# Mutations in a minibinder against a Bacilli topoisomerase

The binder covered a largely hydrophobic surface near the C-terminal end of the target, where helices presented aliphatic side chains and a proline among a few polar groups. The target was a topoisomerase from Bacilli, possibly a single domain of the enzyme, and the binder was a helical miniprotein of 66 residues.

Target sequence: MITPEPDKVIIVEGLTDKKQIEKIITEPVTIICTNGTFGVARFDELLDTYDLDNKEVYILADEDNAGMKLRKQLTRELPHAEHIHVSSEFREVATTPESALATALVSKRINVNPIFLI

Starting binder sequence: PLVRELATDLWAIIQRPGPLMRLVRYQNGIMFPGLPPEEQVRAWVASLTPENLERLKRRLDELMAQ

A model of the two together, with the target as the first chain:
């Protein structure tokens, strides 16, 4: 039997970011790590593998130059994707307090464990 | 015994008015659909890791002190 794929996809830069998000969320979400630069024709592979054109795509990248470059590349190819921004005060997803990250996620209607809100 | 104590305390706190507790109640309902609200609270607390149980305890102590 075919296992249903989640309707929501979050694209992050690295595994640490993915693990932090997995700890916080309470609904099925596919989390894709770009693992550094996005410049090795990885997008076409990701598009086919994850059917991104038909998913609710969210881009959650660091608030530094590399993250902004990634956001630009992804927006060009996935104009329907939404952006989740952490405060520039924290710069990186990995160093963002759990409550701030949970708030950013729930504001985009991604369900979170209330322990991170309370 | 910690789980039971925290579920009792949370049940009392979560019924307070305000946007924060409404959001917490809403998220519990999503996590445990089909259960009455008090059972949702108990199921949620029972599902917490030891780290998150300690986090909940600290936060509830703060909220009850208000």
């Amino acid at each position: 039997m075919i296992t249903p794929e989640p309707d929501k996809v979050i694209i992050v830069e690295g595994l640490t970011d993915k693990k932090q998000i997995e700890k916080i969320i309470t609904e099925p979400v596919t989390i894709i790590c770009t693992n550094g630069t996005f410049g090795v024709a990885r997008f076409d592979e990701l598009l086919d593998t994850y059917d991104l054109d038909n998913k609710e795509v969210y881009i959650l990248a660091d608030e530094d130059n590399a993250g902004m470059k990634l956001r630009k590349q992804l927006t060009r190819e996935l104009p329907h994707a939404e952006h989740i921004h952490v405060s520039s005060e924290f710069r990186e997803v990995a160093t963002t307090p759990e409550s701030a990250l949970a708030t950013a996620l729930v504001s985009k209607r991604i369900n979170v464990n209330p322990i991170f809100l309370i | 015994p910690l789980v039971r104590e925290l579920a009792t305390d949370l049940w009392a706190i979560i019924q307070r008015p305000g946007p924060l507790m409404r959001l917490v109640r809403y998220q519990n309902g999503i996590m445990f659909p089909g259960l009455p609200p008090e059972e949702q609270v108990r199921a949620w607390v029972a599902s917490l890791t030891p780290e998150n149980l300690e986090r909940l305890k600290r936060r509830l102590d703060e909220l009850m002190a208000q």

In the starting design, binder helix 2 lay across target Val106, Asn111, Pro114 and Leu117, while helices 3 and 4 converged on target Ile115. Each variant was made from the best design so far and compared with it. All structures were computed, so every effect on binding is a prediction rather than a measurement.

## Gln27Ser

The Gln27Ser variant was predicted to associate about as readily as the starting design. On helix 2, serine gave up glutamine's packing against target Asn111 and Pro114 but kept the hydrogen bonds to Asn111 and the Val112 backbone. Those bonds, along with shifts in neighbouring contacts, may have been enough. Gln27 was retained.

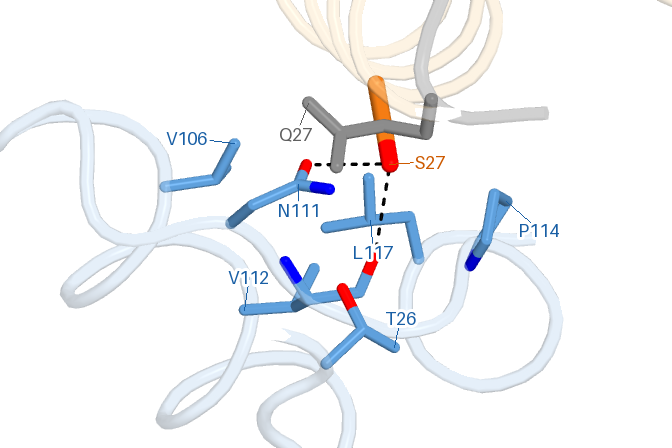
Gln27Ser, with the old side chain in gray, the new one in orange and target residues, including Asn111, Val112 and Pro114, in blue. Here and below, any dashes link polar atoms that lie close in one sampled model; the text follows the consensus of the predictions, so the two can differ.

## Leu20Gln

With Leu20Gln, the binder ranked above the starting design in predicted binding. Leucine on helix 2 had rested against target Leu117, whereas glutamine hydrogen-bonded to that residue's backbone and to target Thr103. An amide, able to both donate and accept hydrogen bonds, probably suited these polar groups better. The mutation was carried forward.

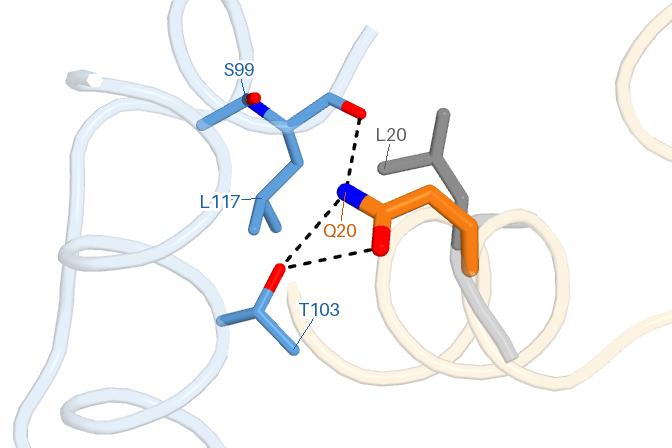
Leu20Gln near target Ser99, Thr103 and Leu117, with the old binder laid onto the new pose.

## Tyr26Glu

Tyr26Glu was predicted to make binding far looser. The tyrosine on helix 2 had covered target Val106, and with glutamate the binder could not be placed reliably. A charged carboxylate was presumably a poor substitute for an aromatic ring against valine. Tyr26 stayed.

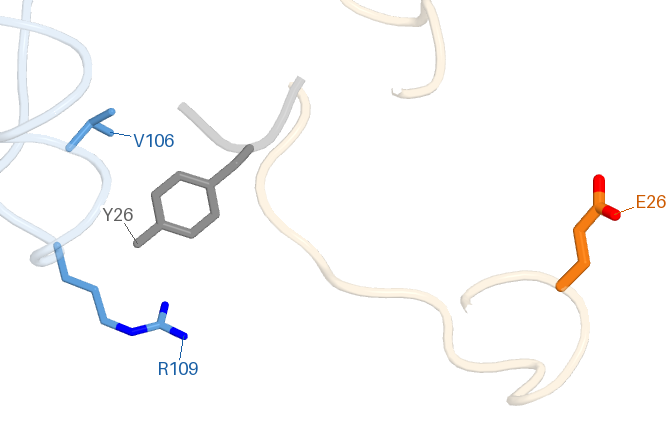
Tyr26Glu laid onto the earlier design's pose, near target Val106 and Arg109.

## Leu56Phe

In the predictions, Leu56Phe looked like a large step backward. Leucine on helix 4 had touched target Ile118, and phenylalanine reached Ile115 as well. However, binder Leu10 lost its contact with Ile118, and binder Arg55 its contact with Ile115, suggesting that the ring displaced its neighbours. The mutation was dropped.

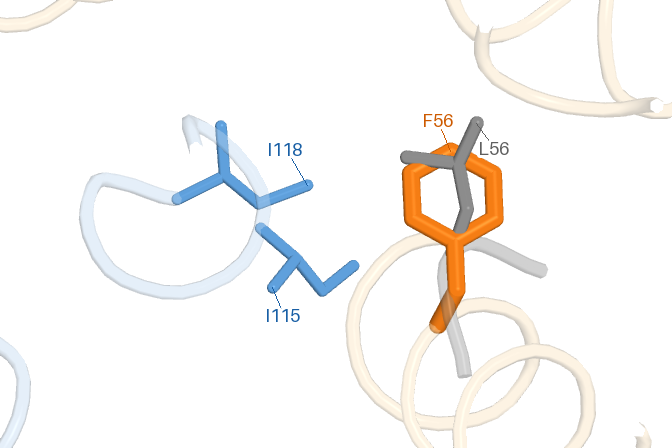
Leu56Phe beside target Ile115 and Ile118.

## Leu23Pro

As a result of Leu23Pro, much of the predicted affinity was lost. Leucine had packed against target Val106, and the variant had no dependable binding geometry. Proline lacks the backbone hydrogen needed within a helix, so it probably distorted helix 2. It was not kept.

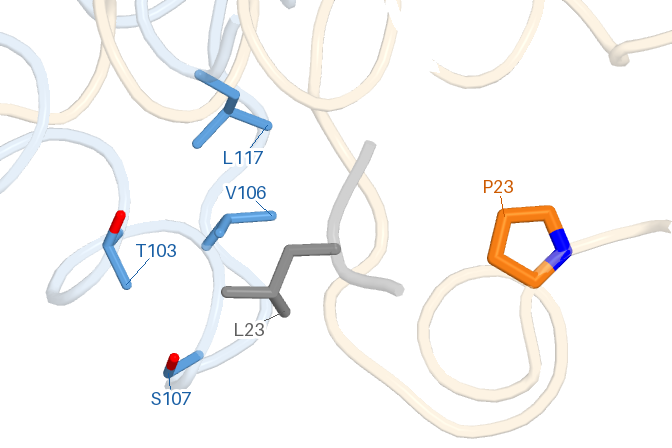
Leu23Pro superimposed on the earlier design's pose, near target Thr103, Val106, Ser107 and Leu117.

## Trp44Asn

In the Trp44Asn variant, computed recognition of the target was far poorer than in the best design so far. From helix 3, tryptophan had spanned target Pro114, Ile115 and Ile118. No convincing complex emerged with asparagine, which was probably too small and polar to cover that hydrophobic patch. Trp44 was retained.

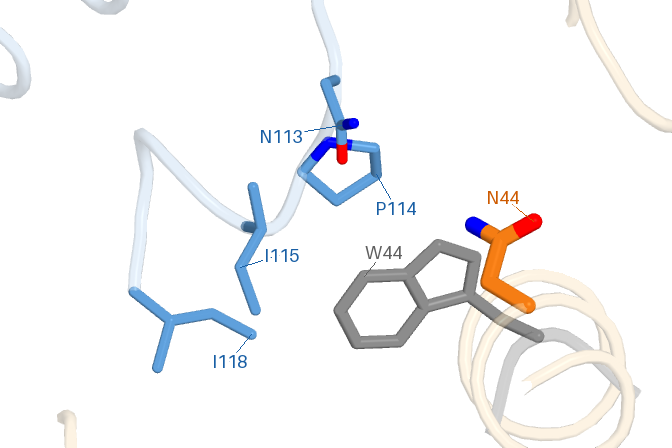
Trp44Asn laid onto the earlier design's pose, near target Asn113, Pro114, Ile115 and Ile118.

## Val24Ala

The Val24Ala variant was predicted to associate far less readily. Valine on helix 2 had nestled against target Leu117 and Ile118, and with alanine the binder's placement became uncertain. Trimming the branched side chain may have left a gap in the hydrophobic interface. Val24 stayed.

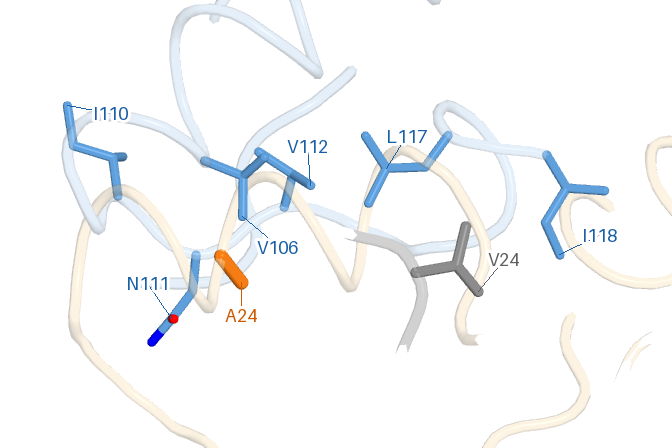
Val24Ala superimposed on the earlier design's pose, with target residues including Val106, Leu117 and Ile118.

## Gln20Trp

With Gln20Trp, the binder ranked below the best design so far in predicted binding. Tryptophan packed against target Leu117 and Ile118 and bonded to the Pro114 backbone, but gave up glutamine's hydrogen bonds. Binder Leu10, Leu23 and Val24 also lost contacts, so accommodating the ring apparently cost more than it added. Gln20 was kept.

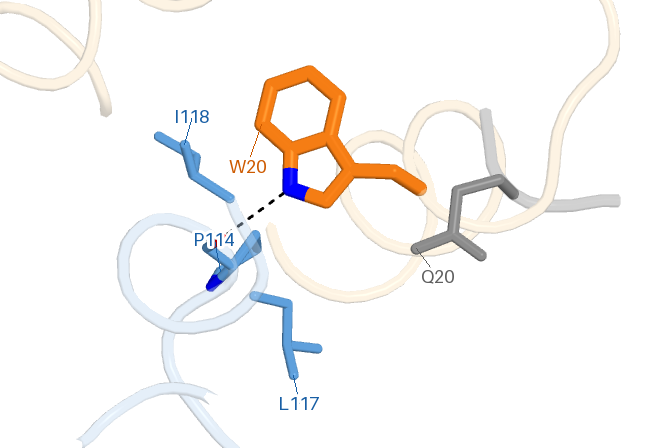
Gln20Trp near target Pro114, Leu117 and Ile118, with the old binder laid onto the new pose.

## Pro1Ser/Asn28Ile

Pro1Ser/Asn28Ile was predicted to make the binder tighter. Position 1, in a loop, had no persistent target contact before or after. On helix 2, asparagine had only grazed target Pro114, whereas isoleucine packed against its nonpolar ring. That contact was a plausible explanation, although neither mutation was tested alone. Both were carried forward.

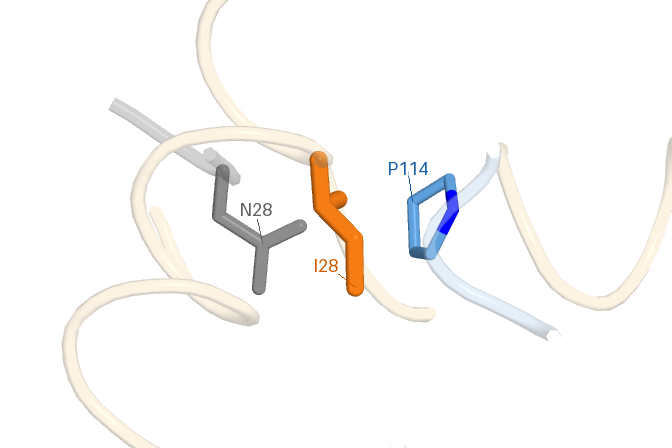
Asn28Ile beside target Pro114.

## Arg59Met

The Arg59Met variant looked essentially unchanged in modelled binding. Arginine on helix 4 had both packed against target Ile118 and hydrogen-bonded to its backbone, while methionine kept only the packing. The hydrogen bond therefore seemed to contribute little on balance. Arg59 remained.

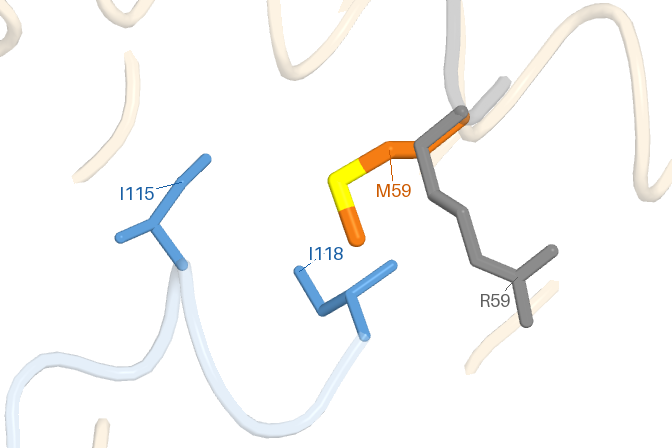
Arg59Met beside target Ile115 and Ile118.

## Leu56Ala

With Leu56Ala, predicted affinity was neither clearly gained nor lost. In this comparison leucine contacted target Ile115 and Ile118, while alanine scarcely reached Ile115. Contacts shifted elsewhere, with binder Trp44 leaving Ile118 and bonding to target Asn113. The interface apparently absorbed a smaller residue here more easily than a larger one. Leu56 was retained.

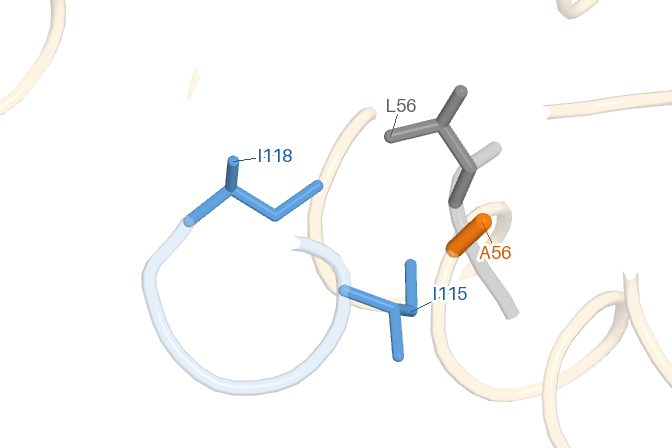
Leu56Ala beside target Ile115 and Ile118.

## Leu23Phe

In the Leu23Phe variant, predicted recognition improved over the best design so far. Phenylalanine preserved leucine's contact with target Val106 and extended to Ser107. The broader side chain probably covered more surface while, unlike proline, remaining compatible with helix 2. The mutation was carried forward.

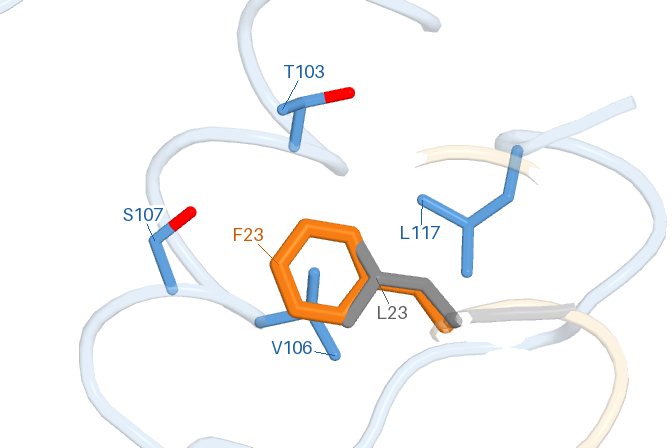
Leu23Phe near target Thr103, Val106, Ser107 and Leu117.

## Leu10Ala/Leu56Tyr

The Leu10Ala/Leu56Tyr variant was predicted to associate far less readily. Both leucines, on helices 1 and 4, had lain against target Ile118. Alanine made no lasting contact, and tyrosine only brushed target Ile115. Loss of packing around Ile118 may explain the decline, but the two effects could not be separated. Neither mutation was kept.

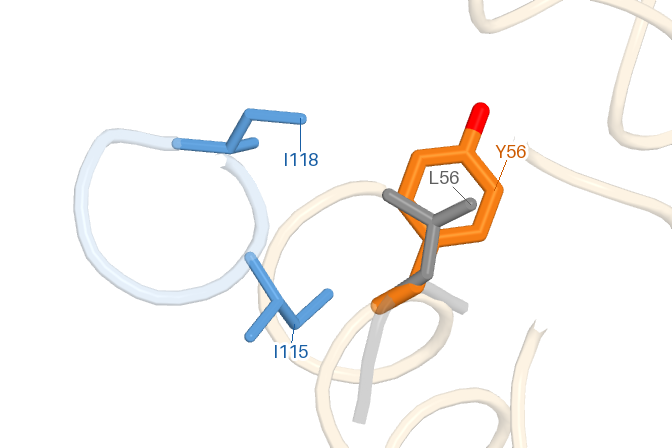
Leu56Tyr beside target Ile115 and Ile118.

## Gln20Glu

With Gln20Glu, the binder ranked below the best design so far in computed binding. The hydrogen bonds to target Thr103 and the Leu117 backbone disappeared, and no stable contact replaced them. Glutamate resembles glutamine in shape but is charged and lacks a side-chain donor, which suggested that the amide itself mattered. Gln20 stayed.

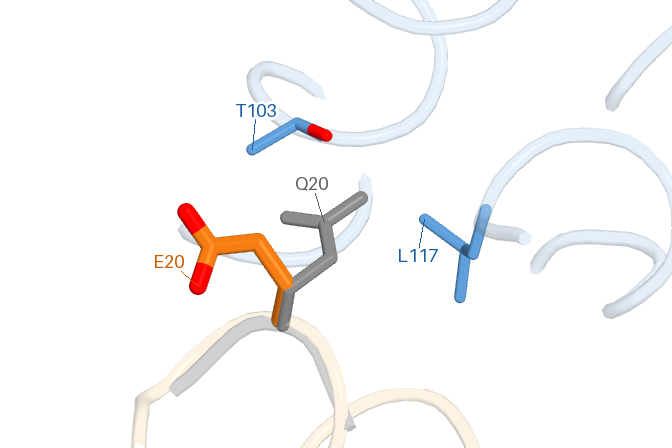
Gln20Glu near target Thr103 and Leu117.

## Met31Ile

Met31Ile was predicted to leave binding neither appreciably tighter nor looser. Both side chains packed against target Pro114 from helix 2, so either nonpolar shape appeared adequate. Met31 was retained.

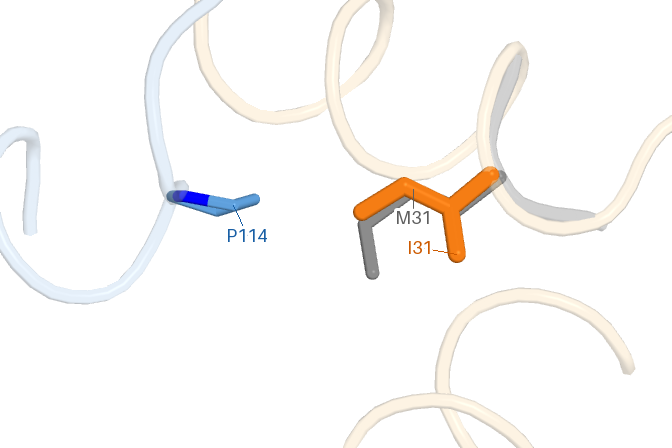
Met31Ile beside target Pro114.

## Leu56Phe/Leu60Tyr

Leu56Phe/Leu60Tyr, both on helix 4, looked like a step backward in predicted binding. Phenylalanine maintained the contact with target Ile118, while tyrosine lost the marginal one that Leu60 had made there. These small changes did not explain the outcome, although it matched the other variants with a ring at position 56. The pair was dropped.

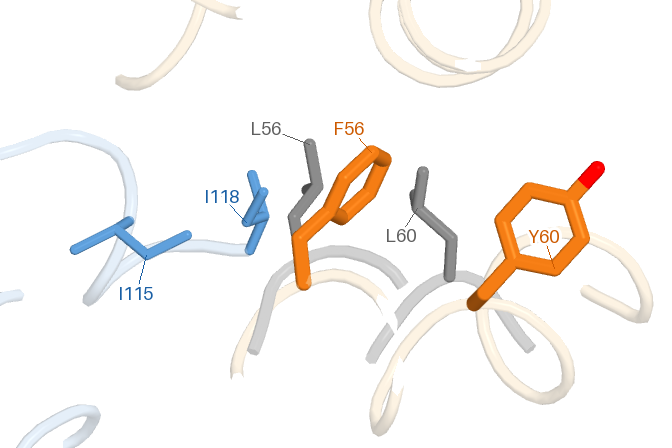
Leu56Phe/Leu60Tyr near target Ile115 and Ile118.

## Val24Phe/Gln27Phe

As a result of Val24Phe/Gln27Phe, predicted affinity fell sharply. On helix 2, Phe24 added target Pro114 to valine's contacts. Phe27 packed against target Val106, Asn111 and Leu117 but could not reproduce glutamine's hydrogen bonds, and binder Gln20 lost its bond to target Thr103. Crowding and lost polar contacts may both have contributed, with neither mutation isolated. Both were discarded.

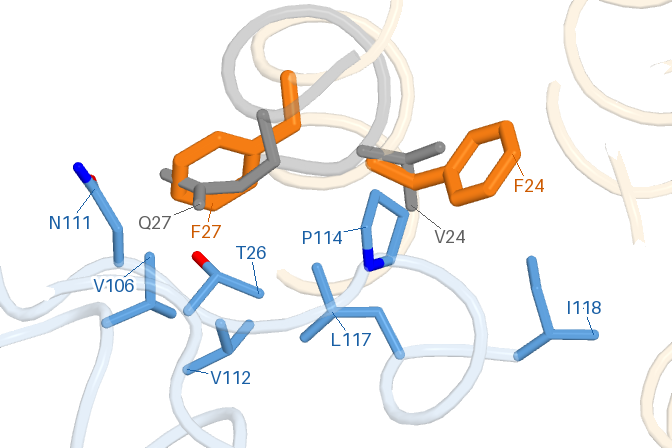
Val24Phe/Gln27Phe with target residues including Val106, Asn111, Val112, Pro114, Leu117 and Ile118.

## Ala12Glu

In the Ala12Glu variant, modelled recognition roughly equalled that of the best design so far. Neither residue at this helix 1 position engaged the target consistently, which probably explains why the added charge was tolerated. Ala12 remained.

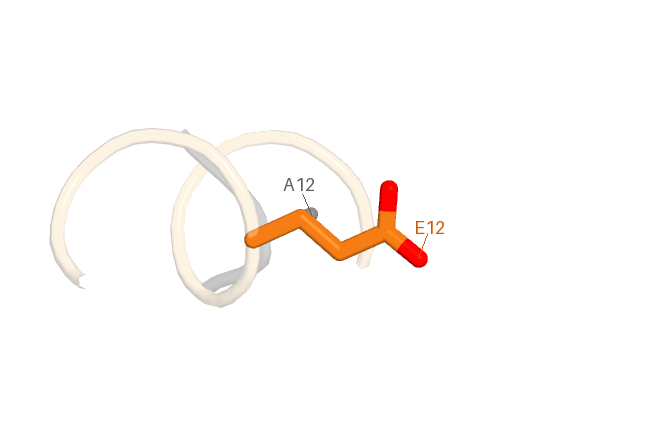
Ala12Glu, with no target residue close enough to be drawn.

## Pro1Ser/Leu20Gln/Leu23Phe/Asn28Ile

The best design overall combined these four mutations and was predicted to bind far better than the starting design, through a confidently modelled interface.

Final binder sequence: SLVRELATDLWAIIQRPGPQMRFVRYQIGIMFPGLPPEEQVRAWVASLTPENLERLKRRLDELMAQ

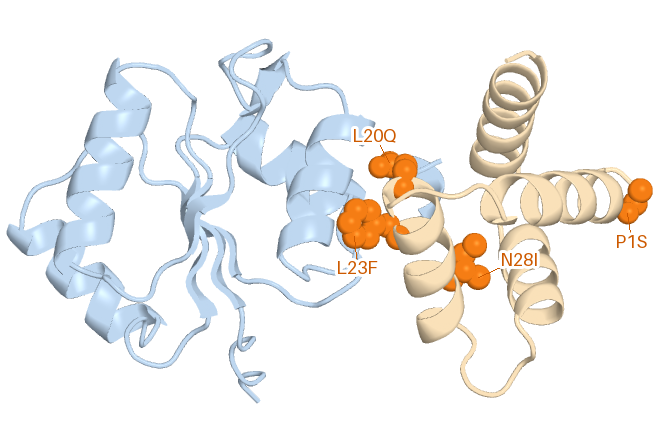
The whole final complex, with the target in pale blue, the binder in pale orange and the side chains that differ from the start as orange spheres.

The predictions favoured close hydrophobic coverage of target Val106, Pro114, Ile115, Leu117 and Ile118. On the binder, this meant a large aromatic residue at position 44, a compact branched one at 24, and aromatic rings at 23 and 26, although Tyr26 no longer made steady contact in the final complex. Nonpolar residues at 28 and 31 suited target Pro114, and leucines at 10 and 56 flanked target Ile118, though the evidence for 10 and 28 came from paired mutations.

Around this core, the predictions favoured a neutral amide at binder position 20, bonding to target Thr103 and the Leu117 backbone. Glutamine or serine served at 27, bonding to target Asn111 and the Val112 backbone, and binder positions 12, 31 and 59 tolerated the substitutions tried. The models argued against proline within helix 2, glutamate at 20 or 26, smaller residues at 24 or 44, and bulky rings at 20, at 56, or at 24 and 27 together, even where those rings added contacts.